Side-chain recognition between a nanobody and a plasmid stabilization protein

The target was a plasmid stabilization system protein from Gammaproteobacteria: MPCEIVWLPSAARDVDRLRSCIKSENPLAAQRAAKRIIEGVNIPQENPEAGAPVAGFIDYRVLMLTFGAGEYIIRYRRETVTRVVIIRVSHSKEDNF

The starting binder was a nanobody of 121 residues: QWQLVESGGGLVQAGGSLRLSCTASGFTLSAFSSGWYRQTAGNEREWVAWIGSNGRTYYADSVKGRFTISRDNAKNTVYLQMNSLKPEDTAVYYCAAHGWDREIDRVGSYWGQGTPVTVSS

Computed backbone of the complex, before any changes:
Amino acid sequence: MPCEIVWLPSAARDVDRLRSCIKSENPLAAQRAAKRIIEGVNIPQENPEAGAPVAGFIDYRVLMLTFGAGEYIIRYRRETVTRVVIIRVSHSKEDNF
Amino acid sequence: QWQLVESGGGLVQAGGSLRLSCTASGFTLSAFSSGWYRQTAGNEREWVAWIGSNGRTYYADSVKGRFTISRDNAKNTVYLQMNSLKPEDTAVYYCAAHGWDREIDRVGSYWGQGTPVTVSS
């Protein structure tokens, strides 16, 4: 059975921030990006071990999901065998902005 | 319809090298983040290395400096060059790709069947 997905408020705000950062011709591109990020949680829902473990933080993982020219990074924690908590969402280029 | 097929695994002495290959069919691998995972008996799969659609590479600390991931877009294939192998690298290695599959307009998560690697001391 797929895991239950819980979104922390910080992760939901991250998605809103990332949508806002997609500029140019933007309303449709931003909407598509947000939709794809949210759909990306289907991956840890089906396979919680898909994310790379985070050093120093037991049960925390990061999953890299390609969209366009970059990667979206979903940080999640496997809270129980049937429950995954989405903690943060970022883009690989944010550290260079 | 989609498939990821790993090859290149086998038995190797500690300090030796192997190159794993993972060839995709049914989708364009370069449109996805792809990479390698490994699994030992009794443990969950461990992430090893990723290459993004833009060619950026990422490595687990345990393999950094020893393993190199690369992609050949013309062959629709991602590689893991494994050097300075240690007995701790013994595992079944899996290829995976994650991203937006524009053919079906959905997020795709594709996994191979695995190729075993044994590093003897």

Residues are numbered sequentially along each chain, without an antibody numbering scheme. All structures and outcomes here are computed predictions, unverified by experiment.

The site spanned helix, strand and loop. The binder's CDR3 lay against the target helix bearing R36, E39 and I43, while CDR1 and CDR2 met target strand residues M64, T66 and E71. The binder's framework covered the target loop from E49 to P53. Each trial modified the best design so far, called the reference.

Trial 1 made S53G in CDR2, where the serine rested on target T66 and had a backbone hydrogen bond with target E71. The binder's predicted hold was essentially unchanged, and the reference stayed. Glycine made a backbone bond with T66 instead, apparently an even exchange.

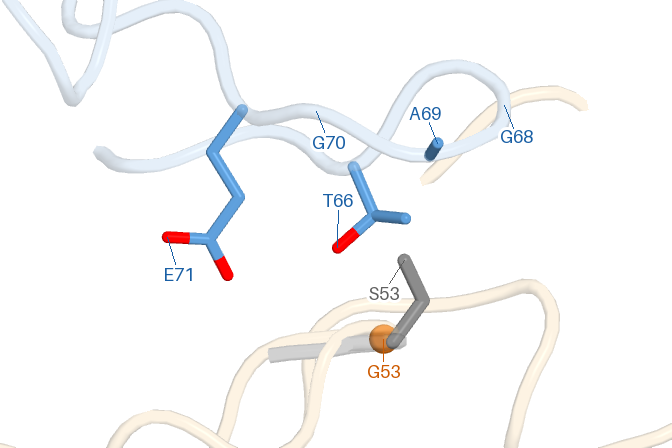
S53G beside target T66, G68, A69, G70 and E71, with the old side chain gray, the new residue orange and the target's residues blue. In every panel, a dashed line is a polar contact in that particular model; the text counts only contacts that most of the models share.

Trial 2 made F32Y+Y58N. In CDR1, F32 grazed target T66, and in CDR2, Y58 lay against target M64. The variant was predicted to associate less readily than the reference and was dropped. It could not be placed reliably on the target, so neither mutation could be singled out.

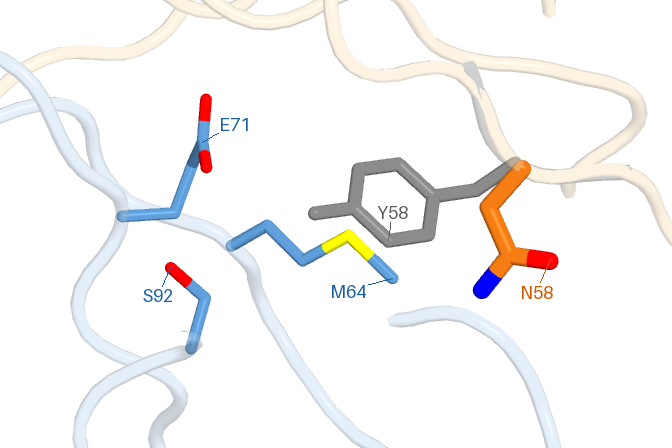
Y58N laid onto the reference pose, near target M64, E71 and S92.

Trial 3 made Y58K, again replacing the tyrosine on target M64. The modelled interaction was strengthened, and the variant became the reference. Lysine lay along target F97 and hydrogen-bonded to the backbone of target N96 and F97. Its length and charged tip probably suited it to reaching this end of the target chain.

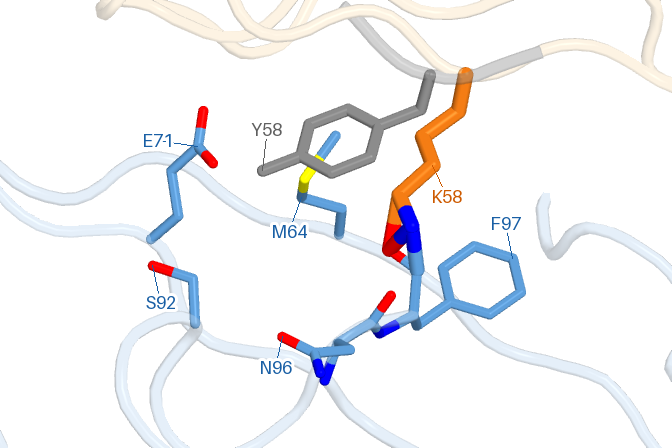
Y58K with target M64, E71, S92, N96 and F97.

Trial 4 made A31S at a CDR1 position that only brushed target T66. The variant was predicted to perform on par with the reference and was not kept. Serine remained just as peripheral, its hydroxyl apparently finding no partner.

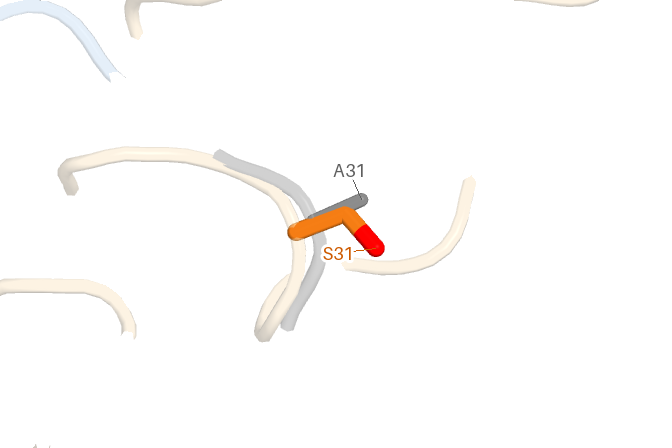
A31S, with no target residue close enough to draw.

Trial 5 made W100R in CDR3. The tryptophan leaned on target R36 and F67 and shared a main-chain hydrogen bond with target T66. The binder showed a large loss in predicted affinity, and the mutation was rejected. No dependable pose emerged, but replacing an aromatic ring with a positive charge beside R36 plausibly caused repulsion.

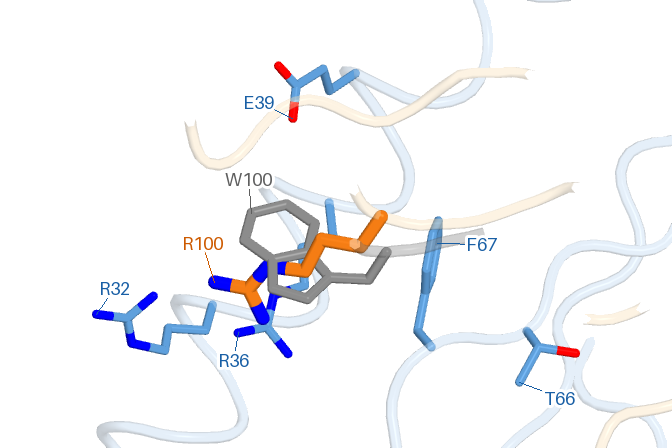
W100R laid onto the reference pose, near target R32, R36, E39, T66 and F67.

Trial 6 made V107K in CDR3, where valine nestled among target E39, G40, I43 and F67. The predicted hold was far weaker, so valine stayed. The variant's placement was uncertain. A long, charged side chain probably fitted this close, largely nonpolar patch poorly, despite the nearby glutamate.

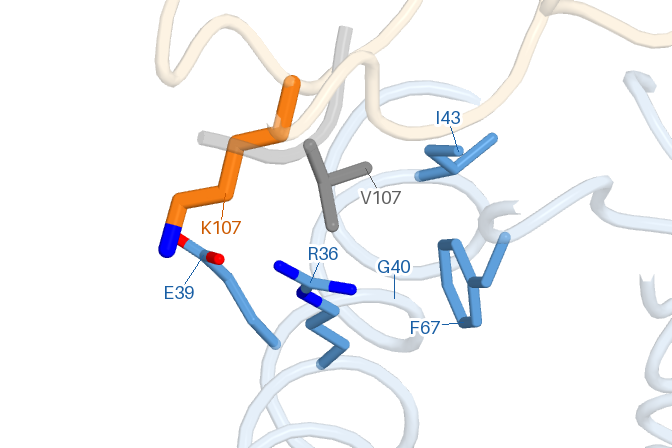
V107K laid onto the reference pose, near target R36, E39, G40, I43 and F67.

Trial 7 made G52P+R106S, at residues that lightly touched target E71 and E39, respectively. The variant was predicted to associate far less readily and was discarded. Without a trustworthy pose the cause remained open: proline may have distorted CDR2, or the arginine's charge may have mattered near the target's glutamates.

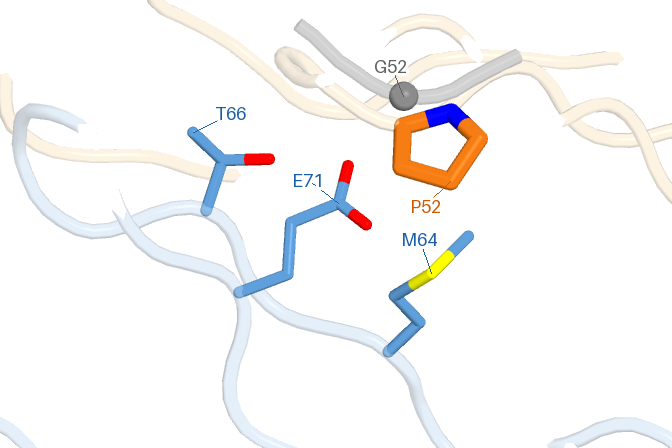
G52P laid onto the reference pose, near target M64, T66 and E71.

Trial 8 made S53G+N54S. Binder S53 contacted target T66 and E71, while N54 scarcely reached E71. The computed interaction was strengthened, and both mutations entered the reference. G53 made backbone hydrogen bonds with T66 and E71, and S54 engaged E71 through both backbone and side chain. Since S53G alone had been neutral earlier, the gain probably came from N54S or from the pairing.

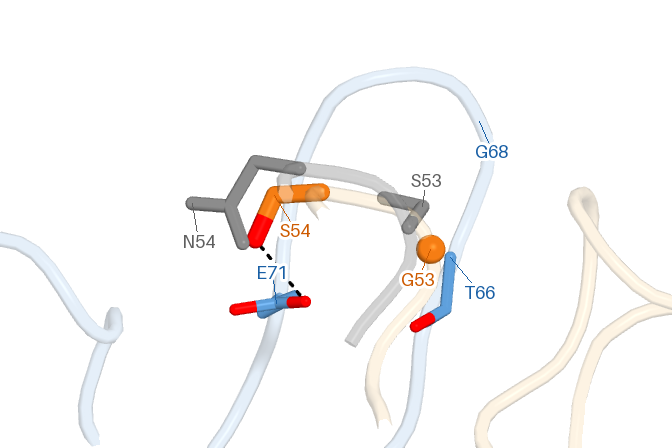
S53G+N54S with target T66, G68 and E71.

Trial 9 made S33D+R56D. In CDR1, S33 hydrogen-bonded to target M64 and T66, and in CDR2, R56 did so to target N96 and F97. The variant was predicted to perform far worse and was set aside. D33 still bonded to T66, but D56 put a negative charge near target E71, which lost its backbone bond with binder S54. Repulsion was a likely contributor, although the two mutations were not separated.

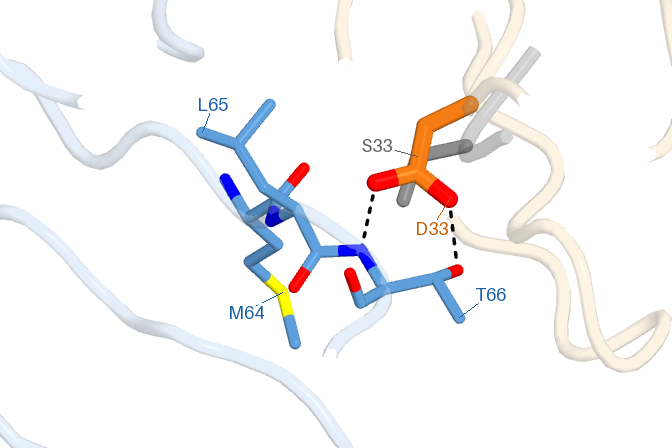
S33D with target M64, L65 and T66.

Trial 10 made F32H, replacing the ring that grazed target T66. The binder gained predicted affinity, and the mutation was carried forward. Histidine touched T66 just as lightly, so local contacts did not explain the gain. The effect may have been indirect, since binder R106 acquired a salt bridge to target E46, and binder V107 gained contacts with target N42 and F67.

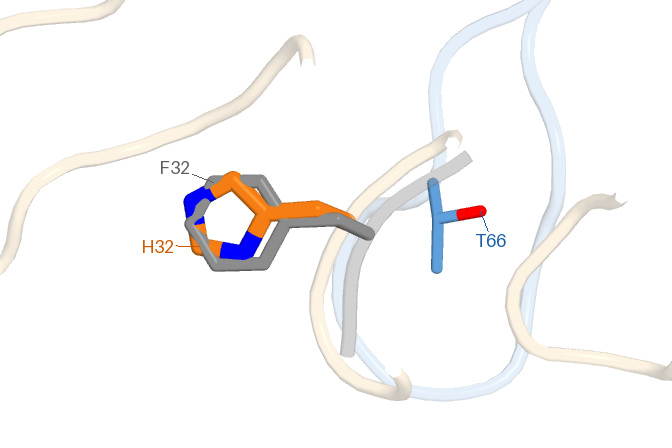
F32H beside target T66.

Trial 11 made G108V at a CDR3 residue that skimmed target I43. The predicted hold was about the same, and glycine was retained. Valine also only skimmed I43, so its added bulk seemed to go unused.

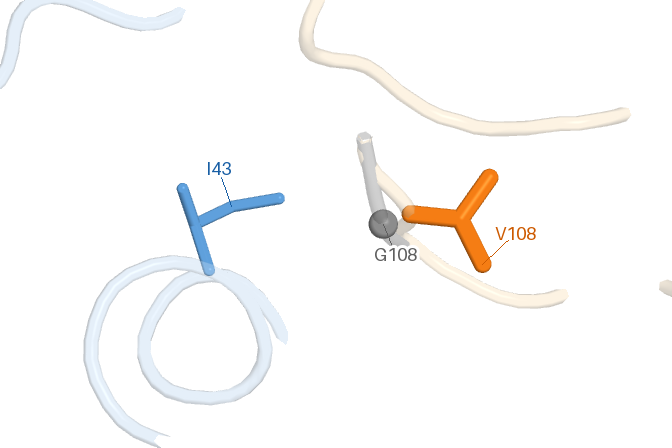
G108V beside target I43.

Trial 12 made W100F, exchanging the ring that lay on target R36 and F67. The variant was expected to associate as readily as the reference, which stood. Phenylalanine kept the contact with R36 but lost F67, suggesting that a smaller ring against the arginine was sufficient.

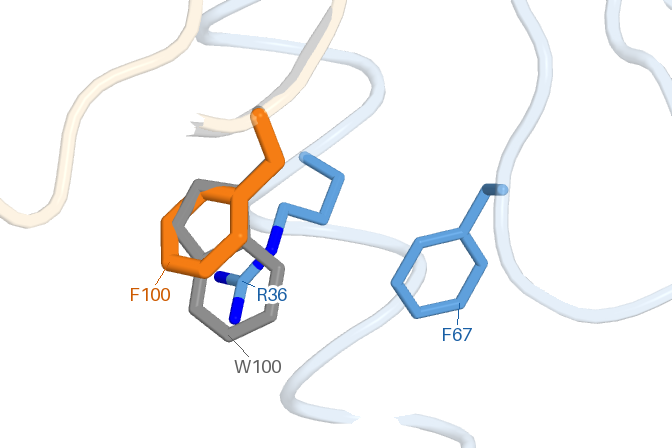
W100F with target R36 and F67.

Trial 13 made R56L+W100Y. By then R56 only brushed target S92, while W100 still lay on target R36 and F67. The modelled interaction was strengthened, and this variant became the reference. Leucine settled against target M64 and E71, tyrosine both rested on R36 and hydrogen-bonded to it, and binder K58 gained a bond to target N96. The nonpolar packing, the added hydroxyl or both could have been responsible.

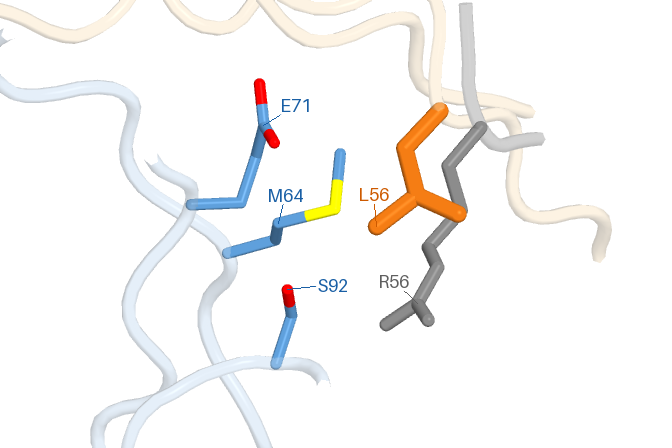
R56L with target M64, E71 and S92.

Trial 14 made L56R+V107I. L56 lay on target M64 and E71, while V107 touched target R36, E39 and F67 and had a backbone bond with target N42. The variant was predicted to perform worse and was not adopted. Arginine bonded to target N96, while binder K58 lost its own bond there. Isoleucine spread onto target G40, I43 and L65 but left F67. Lost leucine packing or crowding at the helix might have explained the decline.

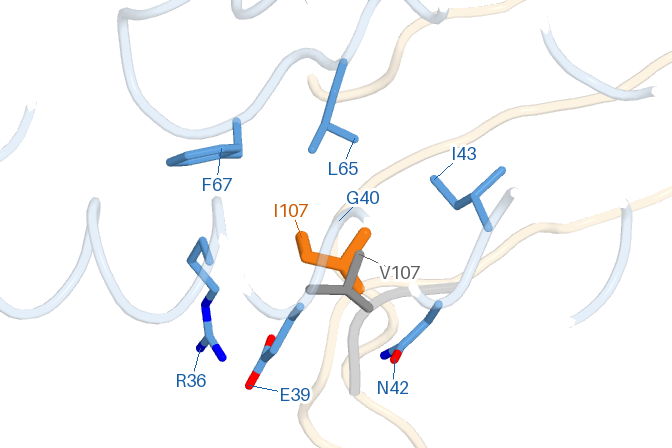
V107I, from L56R+V107I, with target R36, E39, G40, N42, I43, L65 and F67.

Trial 15 made S54N+V107I, altering the same valine and the serine bonded to target E71. The binder showed a large loss in predicted affinity, and the reference stayed. Asparagine kept the backbone bond to E71 but not the side-chain bond. Isoleucine touched more of the helix, yet the links from binder Y100 and R106 to target R36 and E46, a hydrogen bond and a salt bridge, disappeared. Broader packing apparently did not repay the pair's polar losses.

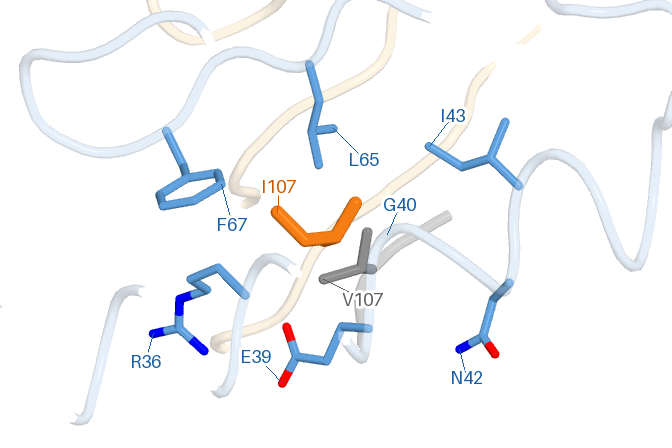
V107I, from S54N+V107I, with target R36, E39, G40, N42, I43, L65 and F67.

Trial 16 made G99P in CDR3, where glycine lightly touched target I43 and F67. The predicted hold was far weaker, and the mutation was dropped. Proline made no lasting target contact, and contacts shifted further along the loop. Its rigid backbone probably disfavored a conformation that glycine allowed.

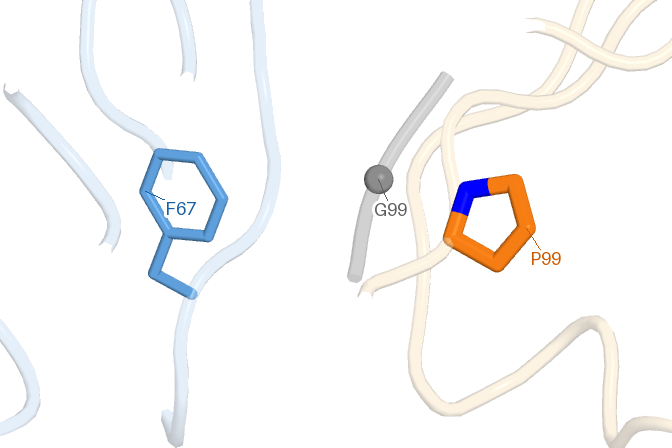
G99P beside target F67.

Trial 17 made H32F+G53S. H32 grazed target T66, and G53 had backbone bonds with target T66 and E71. The variant was predicted to associate far less readily and was rejected. Phenylalanine stayed peripheral, serine bonded only to E71, and binder L56 lost its packing against target M64 and E71. Serine may have displaced the remodelled CDR2, but losing the previously favorable histidine could also have contributed.

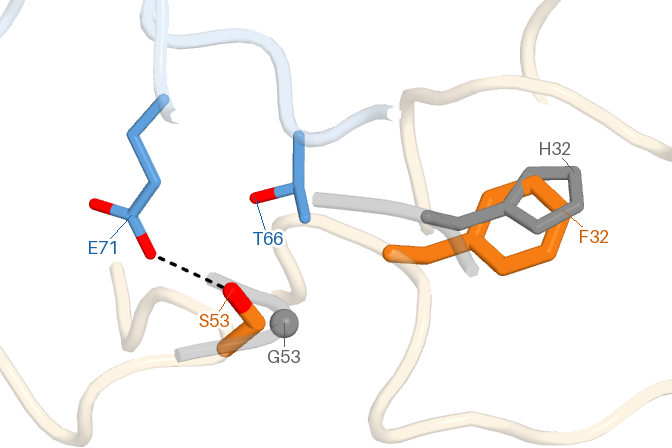
H32F+G53S with target T66 and E71.

Trial 18 made G52S+K58L. G52 sat at the edge of contact with target M64, T66 and E71, while K58 bonded to target N96 and F97. The computed interaction was undermined, and neither mutation was kept. Serine gained a hydrogen bond to E71 as binder G53 and L56 lost contacts with it, and leucine hardly reached target A52 and F97. Both the missing amine and crowding within CDR2 were plausible causes.

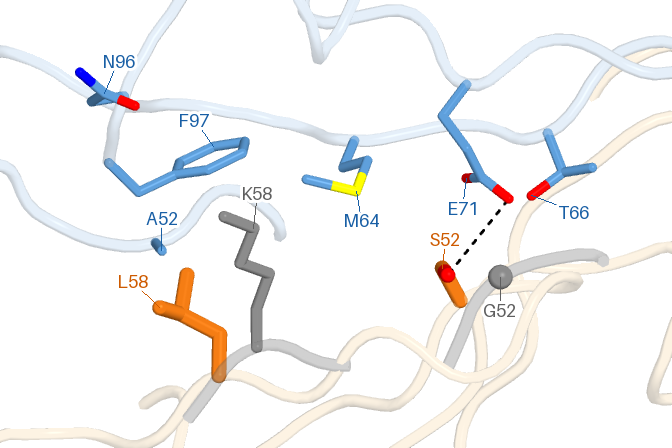
G52S+K58L with target A52, M64, T66, E71, N96 and F97.

Trial 19 made K58N alone, replacing the lysine that engaged target N96 and F97. The variant was predicted to perform far worse, so lysine remained. Asparagine found no stable partner, and binder W50 also lost contact with F97. A polar group evidently did not suffice without lysine's reach or charge.

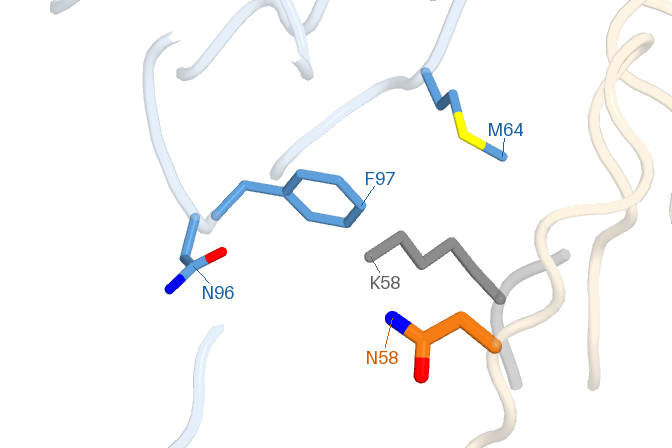
K58N with target M64, N96 and F97.

The best design overall came from trial 13. It carried F32H+S53G+N54S+R56L+Y58K+W100Y, had a confidently modelled interface, and was predicted to bind far better than the starting nanobody.

Its sequence was: QWQLVESGGGLVQAGGSLRLSCTASGFTLSAHSSGWYRQTAGNEREWVAWIGGSGLTKYADSVKGRFTISRDNAKNTVYLQMNSLKPEDTAVYYCAAHGYDREIDRVGSYWGQGTPVTVSS

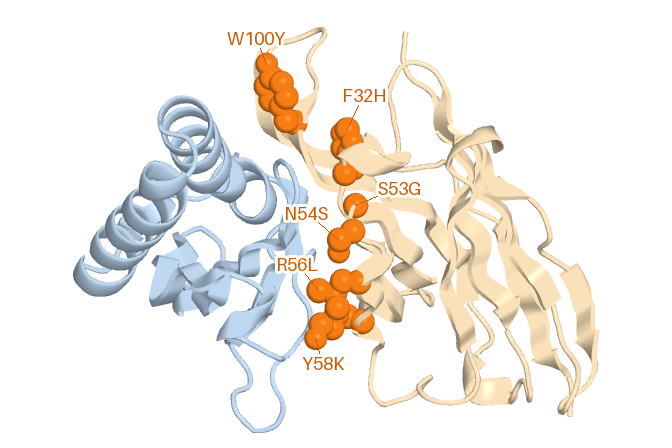
The whole final complex, with the target pale blue, the binder pale orange and the side chains that differ from the start as orange spheres.

Along the target's strands and chain end, the predictions favored a CDR2 that combined small residues with longer ones. Binder G53 and S54 hydrogen-bonded to target E71, binder W50 and L56 covered target M64, and binder K58 reached target N96 and F97. In CDR1, S33 bonded to the target backbone, and histidine was preferred to phenylalanine at position 32. Only the gains at positions 32 and 58 were isolated by single mutations.

At the target helix, the predictions favored an aromatic ring at binder position 100 against target R36 and a compact, nonpolar valine at 107, with binder D105 and R106 pairing with target R36 and E46. The framework, never varied, set Y37 and W47 on target A50 and A52, and paired E44 and R45 with target R78 and E49. The predictions disfavored variants with like charges beside target R36 or E71, lysine or isoleucine at binder position 107, asparagine or leucine at 58, or proline in place of glycine at 52 or 99, although several of these were seen only alongside a second mutation.